Minibinder design against a Myxococcota sulfurylase

The target was a sulfurylase from Myxococcota, or possibly one domain of it. The site comprised a largely hydrophobic helix face, edged by charged residues, and its neighbouring loops.

Target sequence: MTASDADPYDLPPRVLAEVYDHARAEYPNECCGYLIGDGDDVEVVRCTNRQDELHATDPETFPRTARTAYQIAGRELLALVRSFDSDRPATIIYHSHPDVGAYFSEEDTRAALAAGYPVAYLVVDVRADRVAGAVLFVREGNRYVERRRFGPPPSA

Starting binder, 64 residues: MLNINLDGLDIEDLIEFGKIQLKVIKKSPGFLEKLLKRVDEEWPKADPEEREEIQKVIDEIESQ

Predicted complex (target, then binder):
């Protein structure tokens, strides 16, 4: 029996809600983390954005702050890569863009290609008073292209 | 953007990361340079078995 026609990037509403909550909680800083598992078994792993720590320690190497960049580092990065060799691998890395929209820049593309991780990237468009939605990007050759869009959370 | 940052990893962590890099990720420009820097920093704390093991990982990455 083959797998169903289900889109592997059709994220459960509860997963998207948790990612959106994380983006709101970190605003005006970028949040970051990753999703492990698949189908109805997907779980969110929130990470600490260590960009401000790195900026404070080495501003020449890390000129941006957490308002415009993110870093998953150290043991959290090890946990992420360890997952690739596990029964529940990470398949999506997410981060948020405060006040600038959900796009994948040339710089994002360069970093993703350099890392070489077997993941898609989910970018959340977060604003001061709401989440506007998210876009999932997948690798196609040497580019990352939009694969799926998600709307804002239901009105509360 | 996601950068490879190995800060805070001890020698056992670096061995594990290197093994996963070889097995699953394969090609990641600049990974070896970052690994070597961290290994140099952790080298005084590593025991002889750990030193031998990380050296094998480094050699294998270099041979790719």
């Amino acid at each position: 029996m083959t797998a169903s026609d289900a889109d592997p990037y059709d994220l459960p509403p509860r997963v998207l809600a948790e990612v959106y909550d994380h983006a709101r909680a970190e605003y005006p800083n970028e949040c970051c983390g990753y999703l492990i598992g698949d189908g109805d078994d997907v779980e969110v792993v929130r990470c600490t954005n260590r960009q401000d720590e790195l900026h404070a320690t080495d501003p020449e190497t890390f000129p941006r702050t957490a308002r415009t960049a993110y870093q998953i580092a150290g043991r959290e990065l090890l946990a992420l890569v360890r997952s690739f060799d596990s029964d529940r691998p990470a398949t999506i890395i997410y981060h948020s863009h405060p006040d600038v929209g959900a796009y994948f820049s040339e710089e994002d593309t360069r970093a993703a290609l350099a890392a070489g991780y077997p993941v898609a990237y989910l970018v959340v468009d977060v604003r001061a008073d709401r989440v506007a939605g998210a876009v999932l990007f997948v690798r196609e050759g040497n580019r990352y292209v939009e694969r799926r869009r998600f709307g804002p959370p239901p009105s509360a | 953007m996601l950068n490879i940052n190995l800060d805070g990893l001890d020698i056992e962590d670096l061995i594990e990361f290197g093994k996963i890099q070889l097995k699953v990720i394969k090609k990641s420009p600049g990974f070896l340079e970052k690994l070597l820097k961290r290994v140099d920093e952790e080298w005084p704390k590593a025991d002889p078995e750990e030193r031998e093991e990380i050296q094998k990982v480094i050699d294998e990455i270099e041979s790719q």

All structures here, and every gain, loss or tie, were computed rather than measured. Each design was made from and compared with the reference, the best binder up to that point. Edited positions belong to the binder, and the residues they touched belong to the target.

The first design changed L to I at position 2, N to K at 3 and I to R at 4. L2 had rested against Y70, I72 and Y117, while N3 and I4 only grazed the target. The binder was predicted to grip far less firmly. Its pose shifted, I2 left those partners, K3 met T61 and F62, and binder M1 lost E107 and A111. Two new positive charges and a branched residue may have unseated the N-terminal loop.

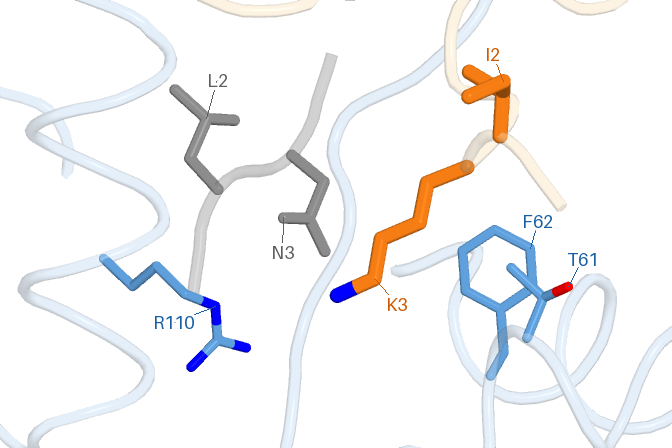
L to I at 2 and N to K at 3 by target T61, F62 and R110, poses overlaid, with old side chains gray, new ones orange and target residues blue. The close-ups each come from a single predicted structure, whose polar contacts are dashed; the text counts only contacts that most of the models share.

Next came N to V at position 5 and R to Q at 38. N5 had touched A73 and shared a backbone hydrogen bond with G74; R38 had no steady contact. The modelled complex showed improved binding, and this design became the reference. V5 kept those interactions and added L54 and F62. Q38 stayed clear of the target, so valine covering a hydrophobic patch was the likelier cause, though it was not tested alone.

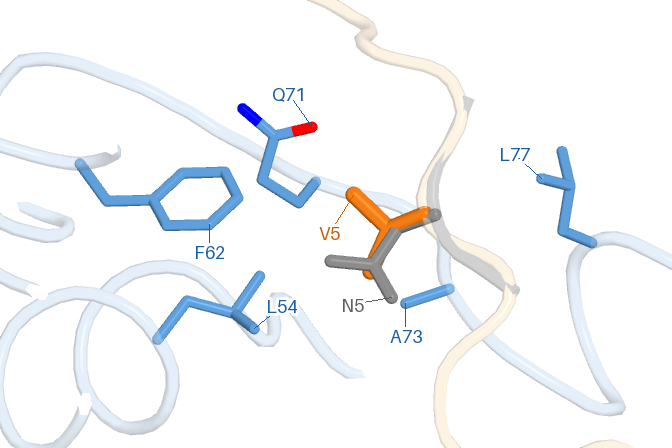
N to V at 5 by target L54, F62 and A73.

V to H at position 24, I to Q at 25 and E to D at 50 followed. V24 had lain against F84 and D85, I25 against V81, F84, G116 and Y117, and E50 against nothing steadily. The edits made the binder far less sticky in the prediction. H24 hydrogen-bonded to D85, but Q25 found no lasting partner, suggesting that hydrophobic contact had been given up for little return.

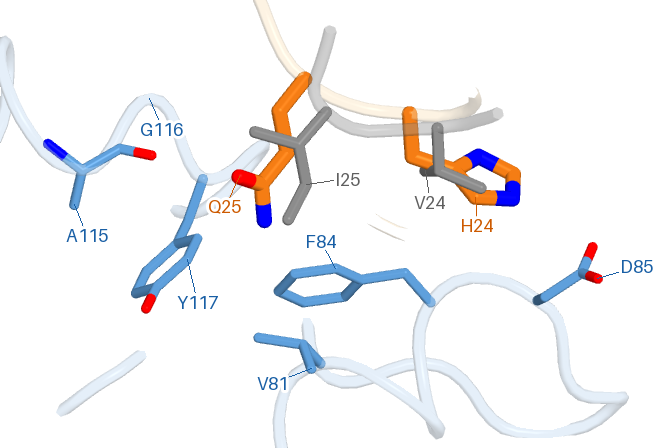
V to H at 24 and I to Q at 25 by target V81, F84, D85 and Y117.

Another design paired L to F at position 6, which had brushed L77, with I to Q at 25, in its hydrophobic patch. Per the model, the pair probably impaired recognition severely. F6 only grazed G74, Q25 kept just Y117, and binder D10 lost its salt bridge to target R75. Neither new side chain appeared to replace the lost packing.

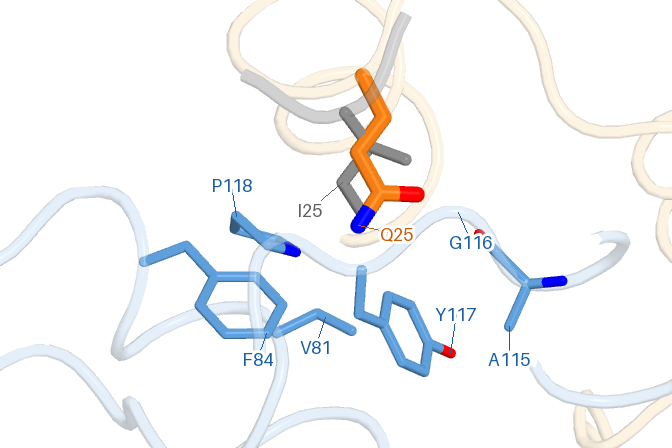
I to Q at 25 by target V81, F84 and Y117.

E to L at position 16, K to D at 23 and K to E at 27 came together. E16 had touched L78 and formed a salt bridge with R82, K23 had one with D85, and K27 skimmed A115 and G116. Binding was predicted to weaken sharply, with no reliable pose. Removing both bridges and putting an acid near target D85 plausibly spoiled the charge match.

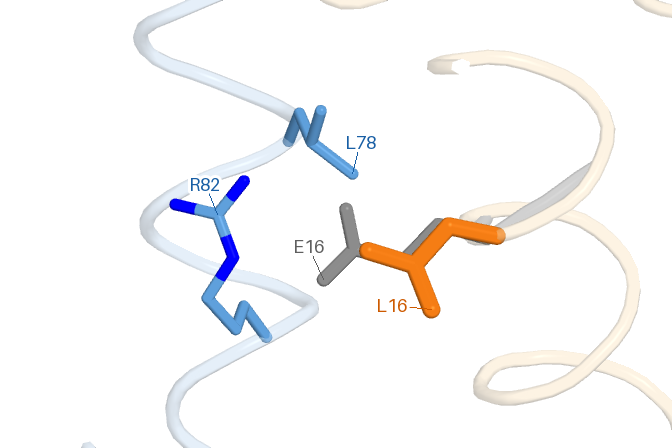
E to L at 16 by target L78 and R82, overlaid on the reference pose.

The next edits were I to F at position 4, E to T at 16 and V to H at 24, where the old residues had met A115, L78 and R82, and F84 and D85, respectively. The binder was expected to grip about as firmly as the reference, which stayed. F4 reached Y117, T16 touched R82 without a salt bridge, and H24 kept its neighbours while hydrogen-bonding to D85. Gains and losses may have cancelled.

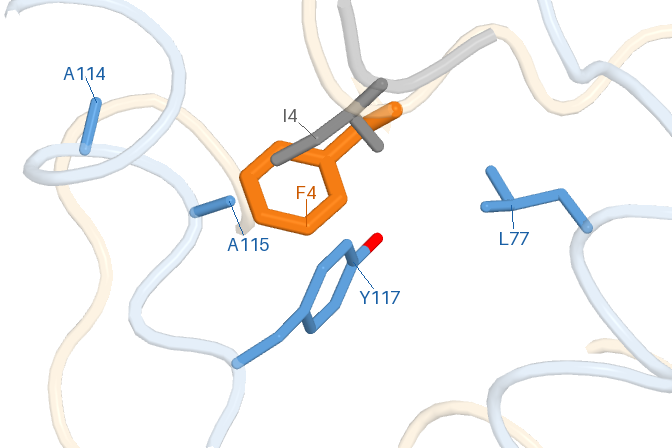
I to F at 4 by target L77, A114, A115 and Y117.

One design changed L to N at position 9, D to G at 13 and S to P at 28. L9 had covered G74, R75 and L78, D13 had paired with R75 and touched L78, and S28 had hydrogen-bonded to the A114 and A115 backbone. Predicted binding was badly impaired, and no pose was trustworthy. Each edit removed chemistry used at the interface, and glycine may also have loosened the binder's first helix.

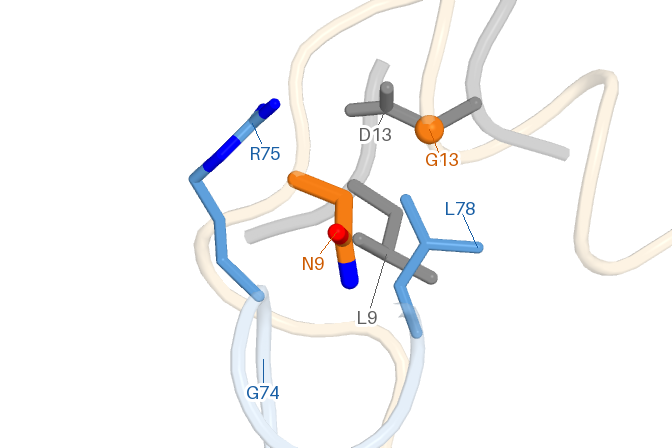
L to N at 9 and D to G at 13 by target G74, R75 and L78.

V to H at position 24 and I to Q at 25 were then tried as a pair, at residues that had flanked F84. The modelled binder became less sticky. H24 bonded to D85, Q25 had no stable contact, and binder S28 and P29 let go of target A114. Retreat from that target loop probably contributed.

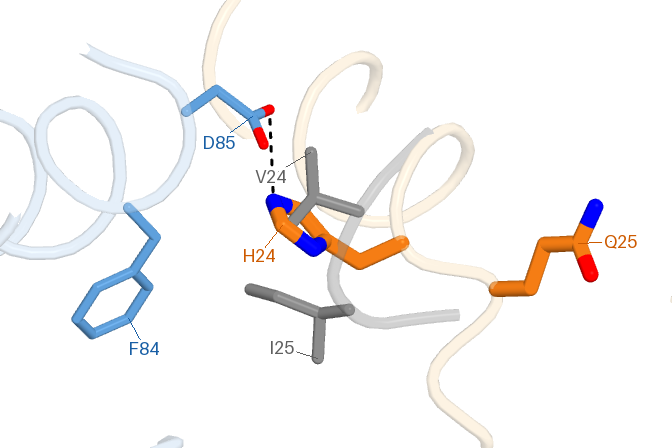
V to H at 24 and I to Q at 25 by target F84 and D85, poses overlaid.

L to F at position 6, lightly touching L77, was combined with G to E at 30, which had no steady partner. The model suggested much poorer recognition. F6 and E30 merely brushed G74 and A114, and binder D10 lost its bridge to target R75. These small changes did not clearly explain so large a drop.

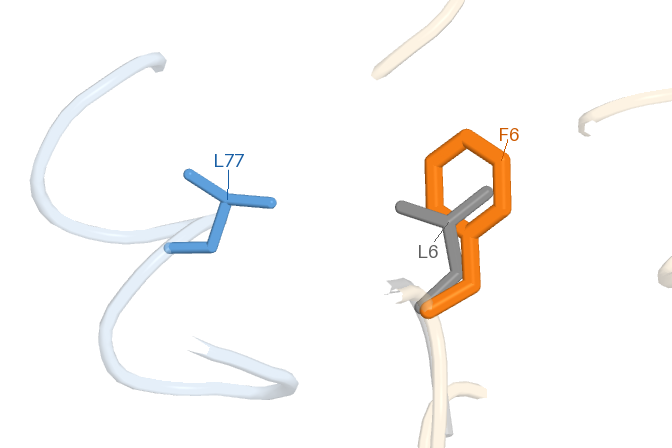
L to F at 6 by target L77.

F to I at position 17 accompanied I to Q at 25. F17 had spanned L77, L78 and V81, next to the patch under I25. The edits were predicted to weaken binding greatly. I17 reached only V81, while Q25 touched Y117 and bonded to the A115 backbone. Isoleucine was probably too small to cover the helix face.

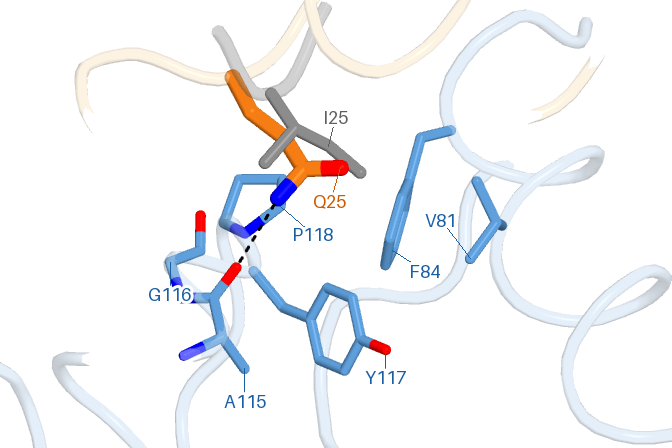
I to Q at 25 by target V81, F84, A115 and Y117.

Then came M to I at position 1, E to L at 16 and K to M at 23. M1 had touched E107 and A111 and made backbone hydrogen bonds to Q71 and D108; E16 and K23 had paired with R82 and D85. The predicted grip was far looser, with no dependable pose. Losing both salt bridges again was a plausible cause, although the position 1 edit could have contributed.

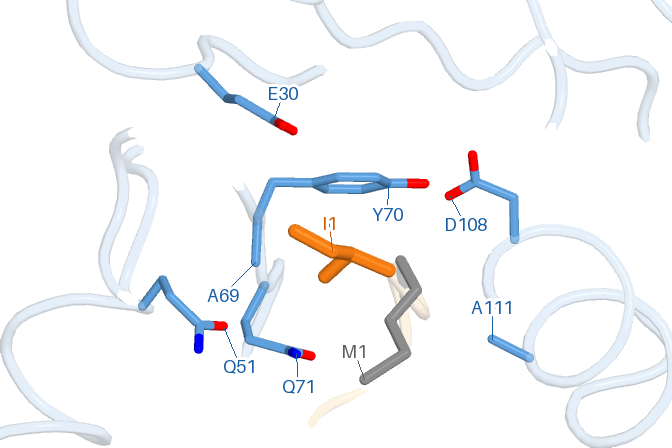
M to I at 1 by target Y70, Q71, D108 and A111, overlaid on the reference pose.

I to N at position 4, D to T at 7 and P to V at 29 altered residues that had touched A115, grazed L54 and G74, and touched A114, respectively. The computed complex bound much less well. The pose moved, the new residues made little or no contact, and binder M1 came off target E107, D108 and A111. Both binder loops seemed to have lost their footing.

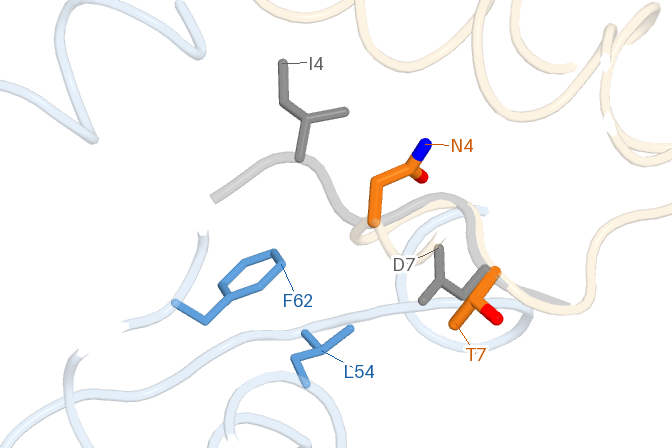
I to N at 4 and D to T at 7 by target L54 and F62, poses overlaid.

Another pair was L to W at position 9, over G74, R75 and L78, and I to V at 25, over V81, F84, G116 and Y117. It left the binder far less sticky in the model. W9 moved to L77 and L78, V25 retained only G116, and binder V5 lost its backbone bond to target G74. Tryptophan may have been too bulky and valine too short.

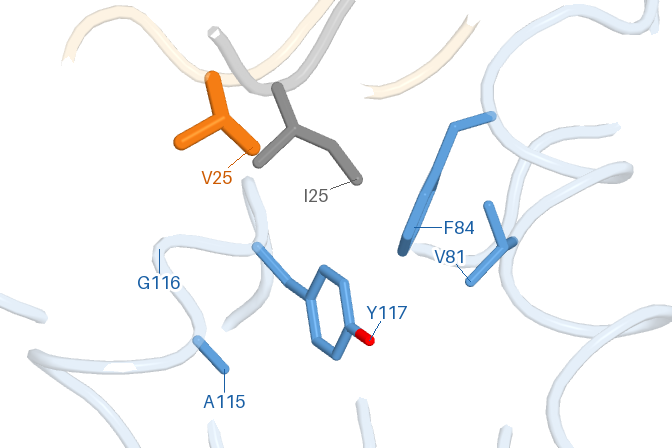
I to V at 25 by target V81, F84, G116 and Y117.

I to L at position 4, against A115, went with S to D at 28, bonded to the A114 and A115 backbone. According to the model, recognition probably suffered. L4 only skimmed L77 and Y117, and D28 lost the hydrogen bonds. Unlike serine, aspartate normally cannot donate to a backbone carbonyl, which may have mattered.

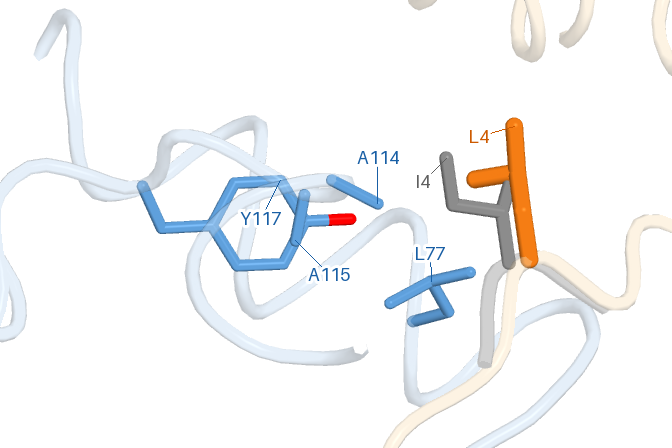
I to L at 4 by target L77, A114, A115 and Y117.

A further design took L to Y at position 6, E to Q at 16 and P to L at 29. The old residues had brushed L77, engaged L78 and R82, and rested on A114, respectively. Much weaker binding was predicted, without a credible pose. The cause was unclear, since an earlier design had lost the R82 salt bridge at no net cost.

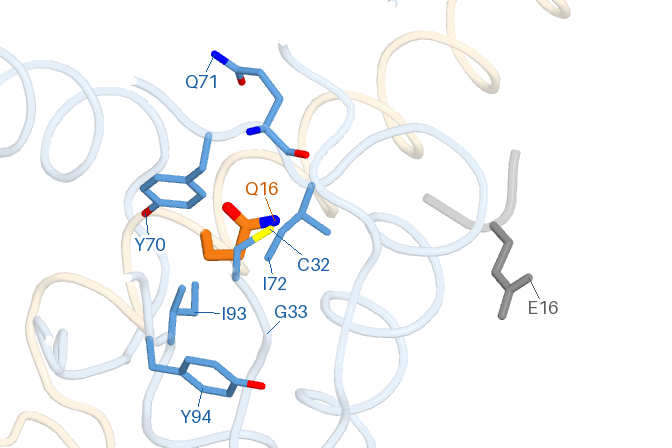
E to Q at 16, overlaid on the reference pose, with target Y70, Q71, I72 and I93.

I to F at position 4, L to F at 6 and I to Q at 25 were then combined. I4 had touched A115, L6 had grazed L77, and I25 had covered V81, F84, G116 and Y117. This binder was predicted to grip more firmly and became the reference. F4 lay on A114 and A115, F6 remained peripheral, and Q25 hydrogen-bonded to the L113 and A114 backbone. Binder Q21 also bonded to the target A115 backbone, and binder D7 paired with target R50. The same design without F4 had fared far worse, so F4 made the difference in this background, perhaps by seating the target loop where the glutamines could reach it.

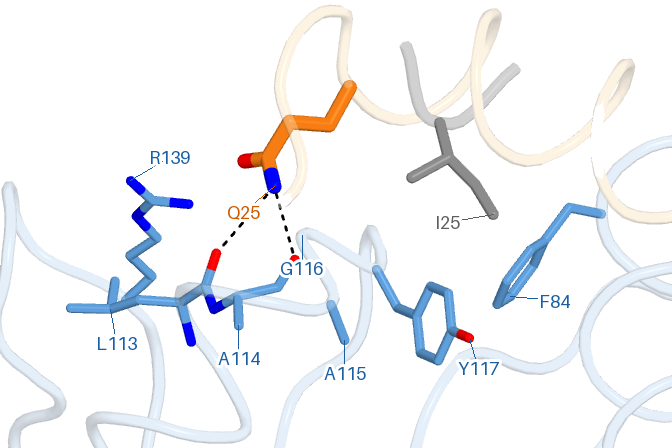
I to Q at 25 by target L113, A114, A115 and G116.

From there, F to I at position 17 and V to H at 24 replaced residues lying on L77, L78 and V81, and on G116 and Y117. The modelled complex showed greatly impaired binding. I17 held only L78, H24 turned to F84 and D85, and binder Q21 and Q25 lost their bonds to the target backbone. Reduced helix coverage and a pull away from the loop were likely reasons.

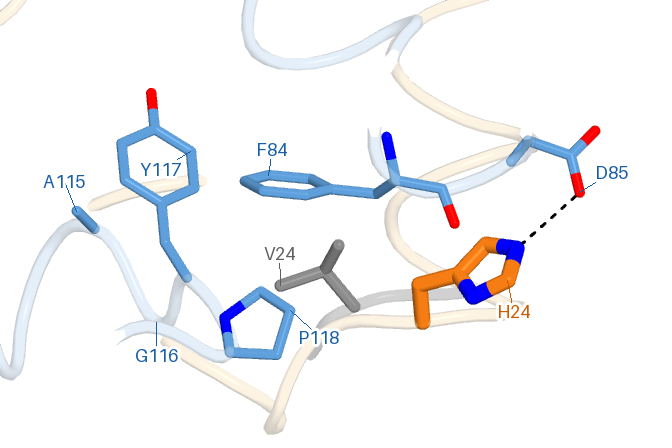
V to H at 24 by target F84, D85, G116 and Y117.

L to V at position 2, nestled against Y70, I72 and Y117, was tried with F to Q at 6, which grazed G74 and L77. The binder was computed to be far less sticky, and its pose was uncertain. Shortening L2 may have removed an anchor, though the edits were not separated.

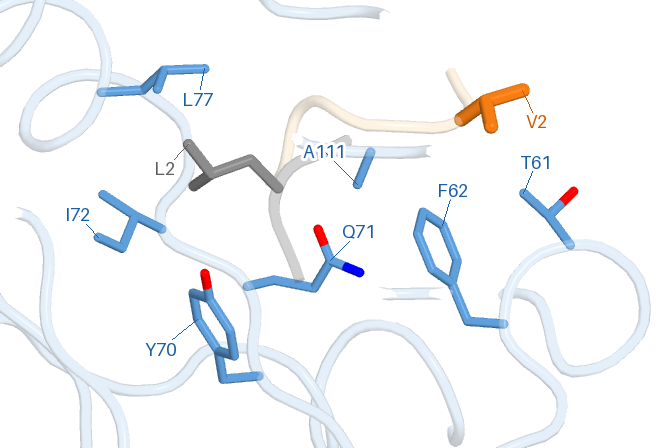
L to V at 2 by target Y70, Q71 and I72, overlaid on the reference pose.

M to R at position 1, L to P at 2 and V to H at 24 were also combined. M1 had engaged Y70, E107 and A111, L2 had met Y70, I72 and Y117, and V24 had touched G116 and Y117. The model indicated probably poorer recognition. R1 and H24 barely reached R110 and D85, P2 moved to A114, and binder N3 lost its backbone bond to target Q71. The N-terminus had apparently slipped from its seat.

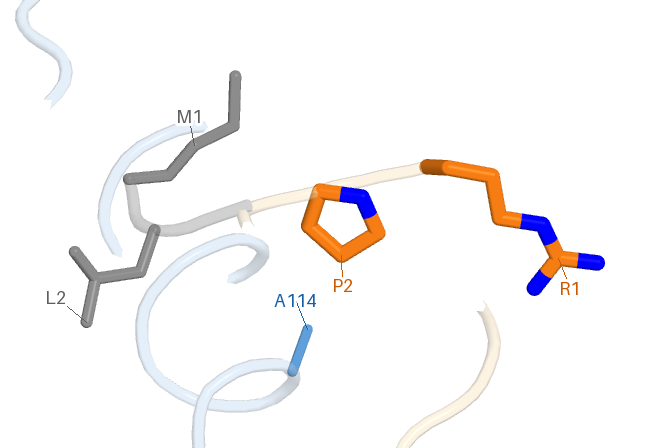
M to R at 1 and L to P at 2 by target A114, poses overlaid.

The best design overall carried I to F at position 4, N to V at 5, L to F at 6, I to Q at 25 and R to Q at 38. It was predicted to bind better than the start, with a confidently modelled interface.

Final sequence: MLNFVFDGLDIEDLIEFGKIQLKVQKKSPGFLEKLLKQVDEEWPKADPEEREEIQKVIDEIESQ

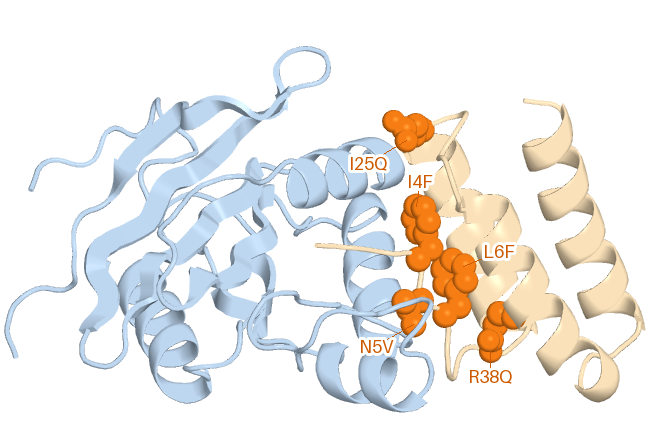
The final complex, with the target pale blue, the binder pale orange and changed side chains as orange spheres.

The predictions favored a hydrophobic N-terminal loop on the binder, with M1 on target E107 and A111, L2 on Y70, I72 and Y117, F4 on A114 and A115, and V5 on L54 and F62. The target helix face around L77, L78 and V81 suited binder L9 and the broad ring of F17. At its edges, the favored designs kept binder D13, E16 and K23 opposite target R75, R82 and D85. The target loop from L113 to Y117 took a small hydrophobic residue at binder position 24 and hydrogen bonds from Q21 and Q25.

The predictions argued against Q25 or F6 unless both came together with F4. They also disfavored designs that replaced L2 or L9, shrank F17, put an acid at 28, or removed the salt bridges at 16 and 23 together. Because edits came in groups, these preferences applied more securely to combinations than to single residues.